The starting design was a 70-residue minibinder whose two helices lay against an acyltransferase from Paludibacterium yongneupense.

Target sequence: MSRSMVRIICSKGGRFMQAFIQRWKALRNGAWISLGATLEIEPGGVLKVGRGVRIIRGSLVTVQKGAELVLEDGVWIGPYNIIYCAEHIHIGRNTRISHFCSIVDNNYDFRAGEDYFTAPKKTGGISIGRNSWLGAGSTVLRGVTIGEYCVLGANTLLQRGSLPAGTLCARTPDENRYSRIFAD

Starting binder sequence: DEEKEEFIKEVKRESKELRKAVKKFLKEVTEYMKEEGVSDEKIKKVMKALNKMFEEVFKDIKKFIKKLKQ

The two are predicted to dock like this:
């Protein structure tokens, strides 16, 4: 397709074609991005979609300029999730995000103290290990590392820190409760 | 099995929606090209190329569905 034809198509239907190409690349790699999902990838933002990834209707995926979101093979993003990637978010192989979860590595957390005297570290990235499961309504904020084979109970909020591999994190009325799923 | 079947049904439904969206998109591009004074011959060539591209997508969707059933 000539350069002038590309310009014509992009000037009238650029958003349609961009969203379409994104989904077609995923499809050829064995992934499915629902037409009902919203992808807002800024120029210079990187979205990597592994084989067998599913992004289901109602989910919003935003990747800002200079940011990178990596969804490894087999990751399942259920319906109505929000992923705001302003730095780096990595979700490991076969991890399942239920519905109504928020995974946000930008100004969304209370540590908007980027503007206090000493700027906070660029440790706002999020890493979620393989074969983990985030229960519905869970929120994962910047700086959180979740190990492999972890399970978050419904409505779990994680604000910085790490969960070792094989951790079950479930909330009680007053606090998170932690149990190891397996020792090693 | 029920979750797999429900996903397949959703994929098929979205494929039908995509066909409608592609048809609308192609009409809009055709109208834009006419407004810009593009010849009918060039419009026909562009539409043939776009239709071929979209038909490849629908073939890929059929392959995807087939693999899900395995």
């Amino acid at each position: 397709m000539s350069r002038s034809m590309v310009r014509i198509i992009c000037s009238k239907g650029g958003r349609f074609m961009q969203a379409f190409i994104q989904r077609w690349k995923a499809l050829r790699n064995g992934a499915w991005i629902s037409l009902g999902a919203t992808l807002e990838i800024e120029p210079g933002g990187v979205l990597k979609v592994g084989r067998g990834v599913r992004i289901i209707r109602g989910s919003l995926v935003t990747v800002q300029k200079g940011a990178e979101l990596v969804l490894e093979d087999g990751v399942w993003i259920g319906p109505y999730n929000i992923i705001y990637c302003a730095e780096h978010i990595h979700i490991g192989r076969n991890t399942r995000i239920s519905h109504f979860c928020s995974i946000v590595d930008n100004n969304y957390d209370f540590r908007a103290g980027e503007d206090y005297f000493t700027a906070p570290k660029k440790t706002g990235g999020i890493s979620i290990g393989r074969n983990s499961w985030l229960g519905a309504g869970s929120t994962v904020l910047r700086g959180v590392t979740i190990g492999e084979y972890c399970v978050l109970g419904a409505n779990t909020l994680l604000q910085r820190g790490s969960l070792p591999a094989g951790t079950l994190c479930a909330r009680t009325p007053d606090e998170n409760r932690y149990s190891r799923i397996f020792a090693d | 099995d029920e979750e797999k079947e429900e996903f397949i049904k959703e994929v098929k439904r979205e494929s039908k929606e995509l066909r409608k969206a592609v048809k609308k998109f192609l009409k809009e591009v055709t109208e834009y090209m006419k407004e810009e004074g593009v010849s009918d011959e060039k419009i026909k060539k562009v539409m043939k190329a776009l239709n071929k591209m979209f038909e490849e997508v629908f073939k890929d969707i059929k392959k995807f569905i087939k693999k899900l059933k395995q």

The binder's first helix set Phe7, Val11 and Glu14 against the target's Trp32, and ran on past target Leu35 and Phe16 to Ile8. The second helix returned along a largely hydrophobic surface formed by the target's Phe20, Trp24 and Leu27. At one end, binder Glu3 and Glu10 formed salt bridges with target Arg96 and Arg57, respectively.

All structures and binding effects described here were predicted by computation, not measured in a laboratory. Each step was compared with the template, the best design up to that point.

## Step 1: Positions 14 and 60

With Glu14Gln + Asp60Tyr in place, the binder was predicted to bind less well. Gln14 kept the glutamate's hydrogen bonds to target Trp32, Ser34 and the Leu35 backbone, but lacked its charge. Tyr60 lay against target Trp24, Leu27 and Arg28, giving up the aspartate's hydrogen bond to Trp24, and binder Met53 lost contact with that tryptophan. Either replacement could have been responsible, and neither was kept.

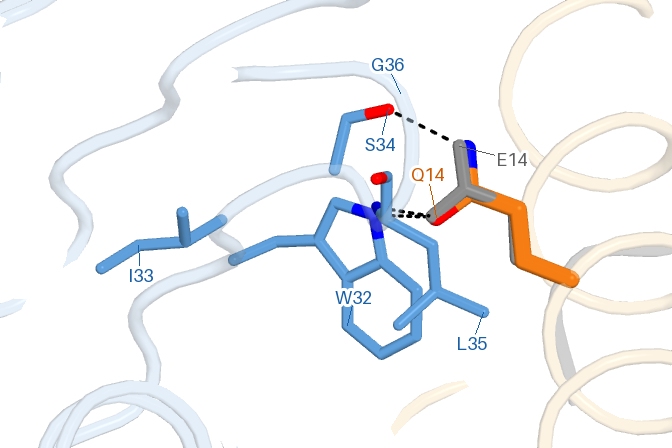
Glu14Gln beside target Trp32, Ser34 and Leu35, with the old side chain in gray, the new one in orange and target residues in blue. Only one of the repeated predictions is pictured each time, with dashes for its possible hydrogen bonds; the text follows the consensus of the predictions, so the two can differ.

## Step 2: Positions 54 and 64

The computed verdict on Phe54Leu + Phe64Tyr was essentially unchanged binding. The smaller Leu54 still met target Phe20 but no longer reached Phe16. Tyr64 retained the ring's contacts with target Leu27, Gly30 and Trp32, losing only Ala31. Both replacements preserved much of the original packing, which may explain the tolerance. The starting design remained the template.

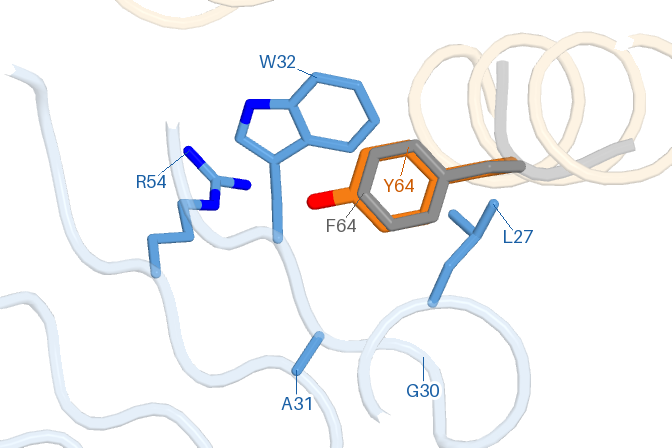
Phe64Tyr near target Leu27, Gly30, Ala31 and Trp32.

## Step 3: Positions 10 and 54

There was reason to expect much weaker binding from Glu10Pro + Phe54Leu. Pro10 lost the salt bridge to target Arg57, and Leu54 again fell short of target Phe16. Farther along the first helix, Phe25 lost target Gly13 and Met17, and Tyr32 lost target Lys12. Since Leu54 had been tolerated in the previous pair, suspicion fell on the proline, which cannot donate a backbone hydrogen bond and may have distorted the helix. The pair was discarded.

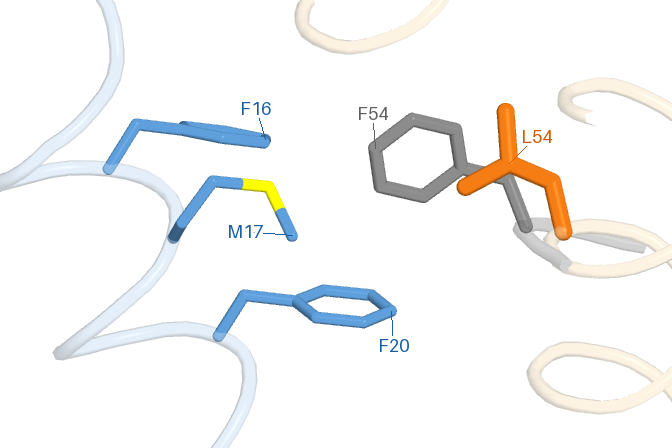
Phe54Leu beside target Phe16, Met17 and Phe20.

## Step 4: Position 61

When the binder was modified by Ile61Phe, its predicted affinity fell. The ring touched the same target residues as the isoleucine, Leu27 and Trp32. Binder Leu18 gained contact with target Phe20, but Glu14 lost its hydrogen bond to Trp32. The extra bulk plausibly disturbed the fit around this tryptophan, which both helices shared. Ile61 was retained.

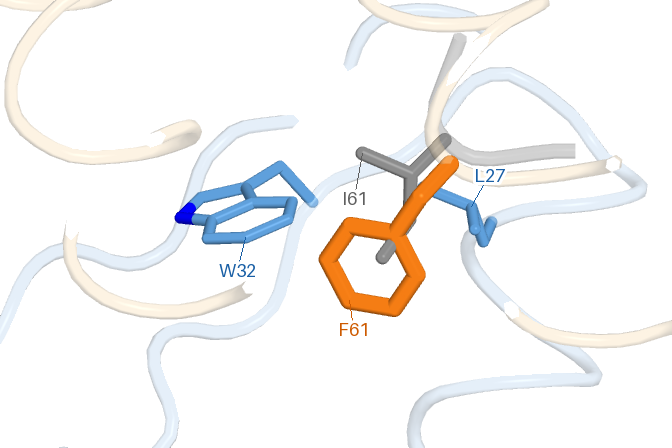
Ile61Phe against target Leu27 and Trp32.

## Step 5: Positions 32 and 64

With Tyr32Ala + Phe64Tyr in place, the binder was predicted to bind better. The binder's Tyr32 had rested on target Ile8 and Lys12 and hydrogen-bonded to Ser11, whereas alanine merely grazed the first two. Tyr64 sat as in step 2, and binder Val46 lost contact with target Met5.

These losses did not explain the gain. Removing a large ring may have let the first helix settle more comfortably, but neither replacement was tested alone. Both entered the template.

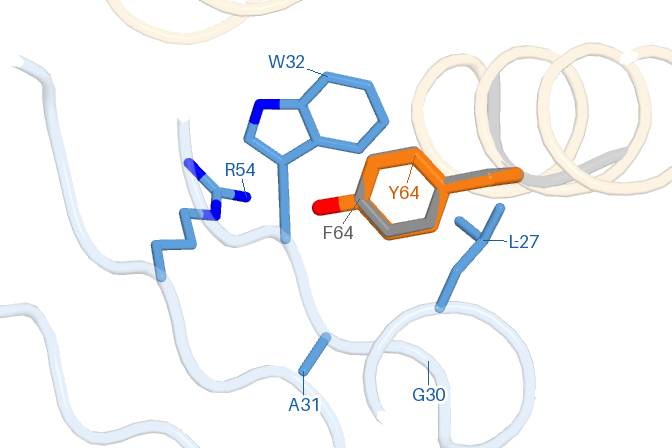
Phe64Tyr alongside target Leu27, Gly30, Ala31 and Trp32.

## Step 6: Position 33

For Met33Phe, the modelled result was about the same binding. The methionine had made no consistent contact in this comparison, while the ring reached target Met5, Ile8 and Ile9. Binder Val46 gained target Met1 and Met5, and Asp60 formed a salt bridge with target Arg28. However, binder Glu3 left target Trp76 and Met53 left target Met17. Gains and losses may have cancelled, and the template kept Met33.

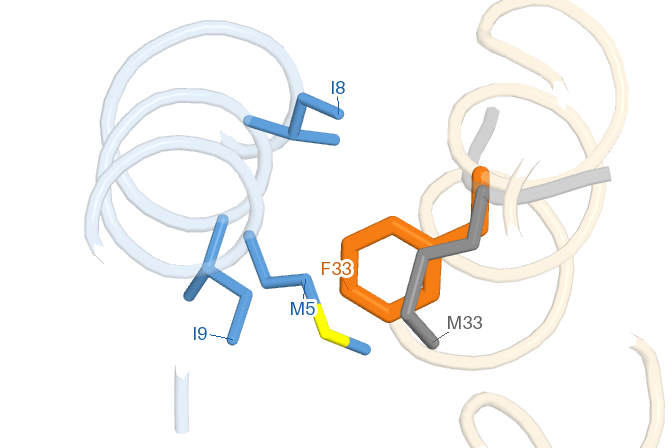
Met33Phe beside target Met5, Ile8 and Ile9.

## Step 7: Position 57

Val57Ala was expected to strengthen binding. Alanine still touched target Phe20 and Trp24, as valine had, and binder Phe54 gained contact with target Met17. A lone methyl group may have allowed the second helix to sit more snugly against the two rings. Alanine also favors a helical backbone more than the β-branched valine does. The replacement joined Ala32 and Tyr64 in the template.

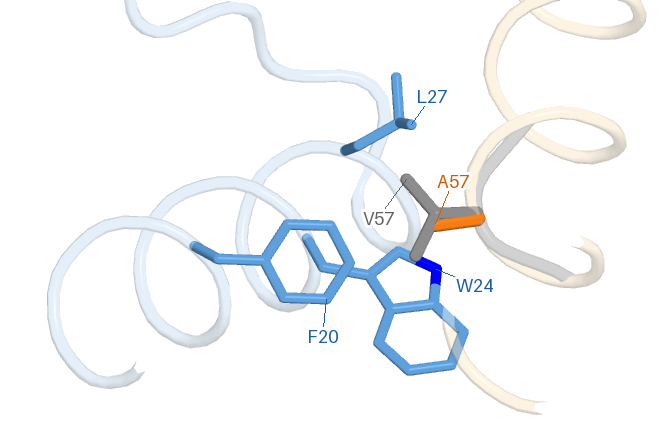
Val57Ala facing target Phe20, Trp24 and Leu27.

## Step 8: Position 7

Modifying the binder through Phe7Asp lowered its computed affinity. The phenylalanine had covered target Trp32, Arg54 and Ile56, and aspartate exchanged all of this for a salt bridge with Arg54. Binder Met53 also lost target Phe20, and Asp60 lost target Leu27. An ion pair competing with water was probably poor compensation for the buried ring, so Phe7 stayed.

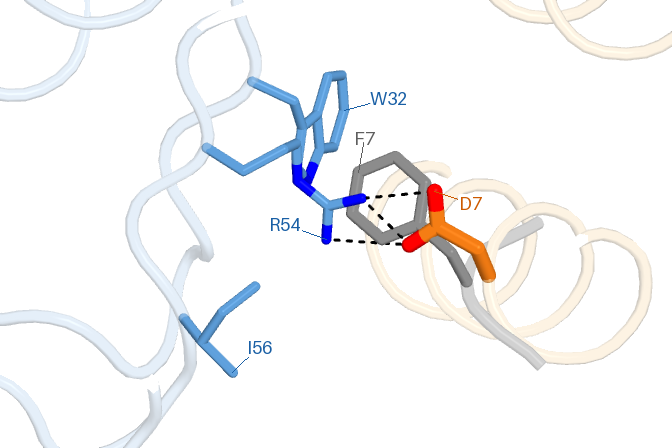
Phe7Asp near target Trp32, Arg54 and Ile56.

## Step 9: Position 56

With Glu56Ala in place, the binder was predicted to bind about as well as before. Both side chains touched target Trp24, suggesting that the contact needed only the part nearest the backbone and owed little to the carboxylate. The template was unchanged.

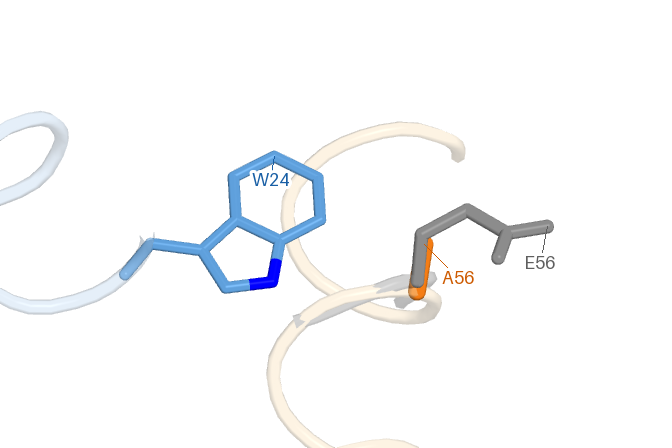
Glu56Ala next to target Trp24.

## Step 10: Position 29

The calculated outcome of Val29Met was no appreciable change in binding. Valine had only brushed target Ile8 and Ile9. The longer methionine packed against both and against Lys12, while binder Val38 gained target Met5. The cost of ordering a flexible side chain may have offset the added contact, and the replacement was not adopted.

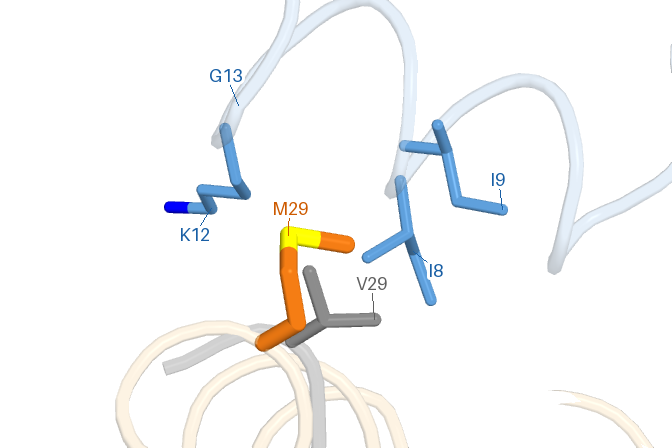
Val29Met beside target Ile8, Ile9, Lys12 and Gly13.

## Step 11: Position 67

Lys67Arg was expected to make binding neither stronger nor weaker. Lysine had no lasting contact with the target, and arginine only skimmed target Leu27. Exchanging one positive side chain for another at the rim apparently offered little, and Lys67 remained.

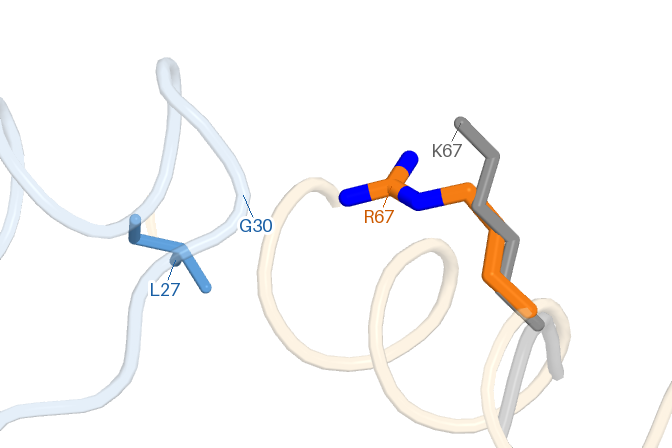
Lys67Arg near target Leu27 and Gly30.

## Step 12: Positions 29 and 67

When Val29Met + Lys67Arg were introduced together, predicted affinity held steady. Met29 again reached farther than valine, this time resting on target Ile9 and Lys12, while Arg67 stayed at the fringe of target Leu27. Replacements that were neutral separately showed no sign of cooperating, and the template stood.

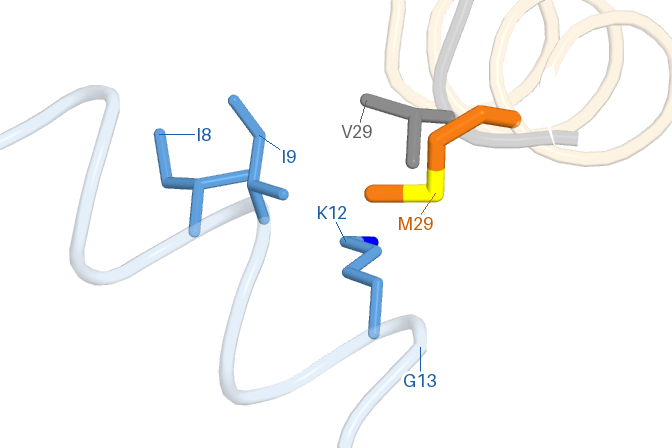
Val29Met adjacent to target Ile8, Ile9, Lys12 and Gly13.

## Step 13: Position 14

With Glu14Phe in place, the binder was predicted to bind far less well. The ring touched target Trp32 and Leu35 but could not replace the glutamate's hydrogen bonds to Trp32, Ser34 and the Leu35 backbone. On the second helix, Asp60 lost target Leu27 and Ile61 lost target Trp32. Phenylalanine probably left the loop's polar groups without a partner while crowding the surrounding interface. Glu14 was retained.

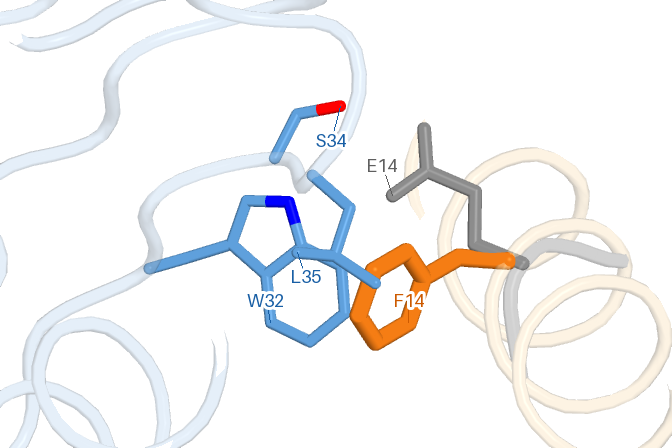
Glu14Phe against target Trp32, Ser34 and Leu35.

## Step 14: Position 36

The modelled result for Glu36Trp was binding much like the template's. Glutamate had leaned on target Ile8, whereas tryptophan found no stable partner. The original contact was apparently dispensable, and a large ring brought no benefit without a surface to cover. It was not carried forward.

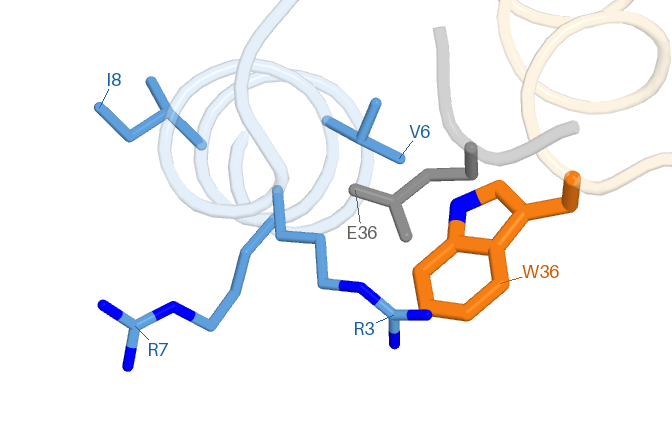
Glu36Trp near target Arg3, Val6, Arg7 and Ile8.

## Step 15: Positions 17 and 56

There was reason to expect similar binding after Glu17Ile + Glu56Tyr. Ile17 packed against target Leu35, which the glutamate had scarcely reached. Tyr56 touched target Trp24, as glutamate and alanine had before it. Extra hydrophobic surface at these flanking positions seemed to add little, and neither replacement was kept.

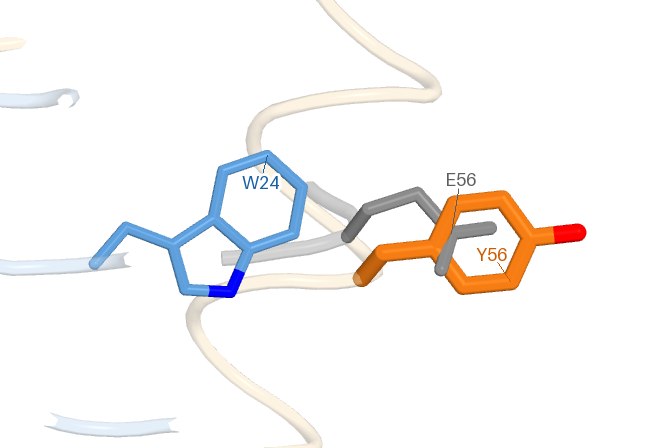
Glu56Tyr beside target Trp24.

## The final design

The best design was the template established in step 7, carrying Tyr32Ala + Val57Ala + Phe64Tyr. Its interface was modelled with confidence, and it was predicted to bind far better than the starting design.

Final binder sequence: DEEKEEFIKEVKRESKELRKAVKKFLKEVTEAMKEEGVSDEKIKKVMKALNKMFEEAFKDIKKYIKKLKQ

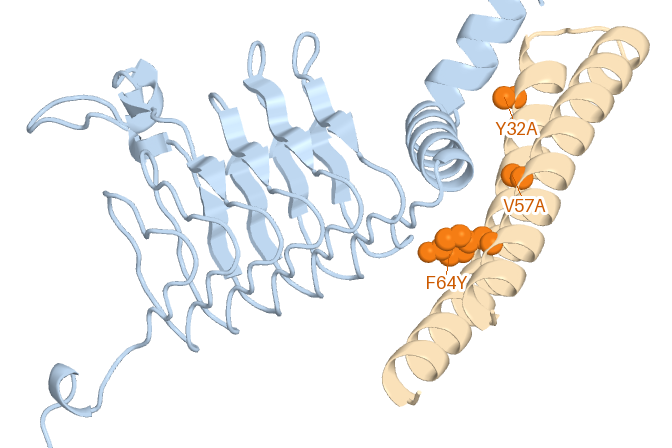
The final complex, with the target in pale blue, the binder in pale orange and the side chains that differ from the start as orange spheres.

## What the target favored

The predictions favored a close fit around the target's Trp32 and its neighbors. The binder was best served by an aromatic ring at position 7, a hydrogen-bonding glutamate at 14 and isoleucine rather than phenylalanine at 61. Glu10 and Asp60, which bonded to target Arg57 and Trp24, also appeared worth preserving, although each was replaced only as part of a pair.

Along the target's Phe16, Met17, Phe20 and Trp24, the modelled interface rested on the binder's hydrophobic Leu18, Phe25, Met53 and Phe54, with a small alanine preferred at 57. Alanine at 32 was favored in combination with tyrosine at 64. Larger side chains at binder positions 17, 29, 33, 36, 56 and 67, or more hydrophobic ones where tried, brought no clear predicted gain.

The predictions argued against proline within the first helix, against trading Phe7's packing for a salt bridge, and against bulky rings at 14 or 61. Overall, they favored keeping the polar anchors and trimming side chains where the fit appeared tight.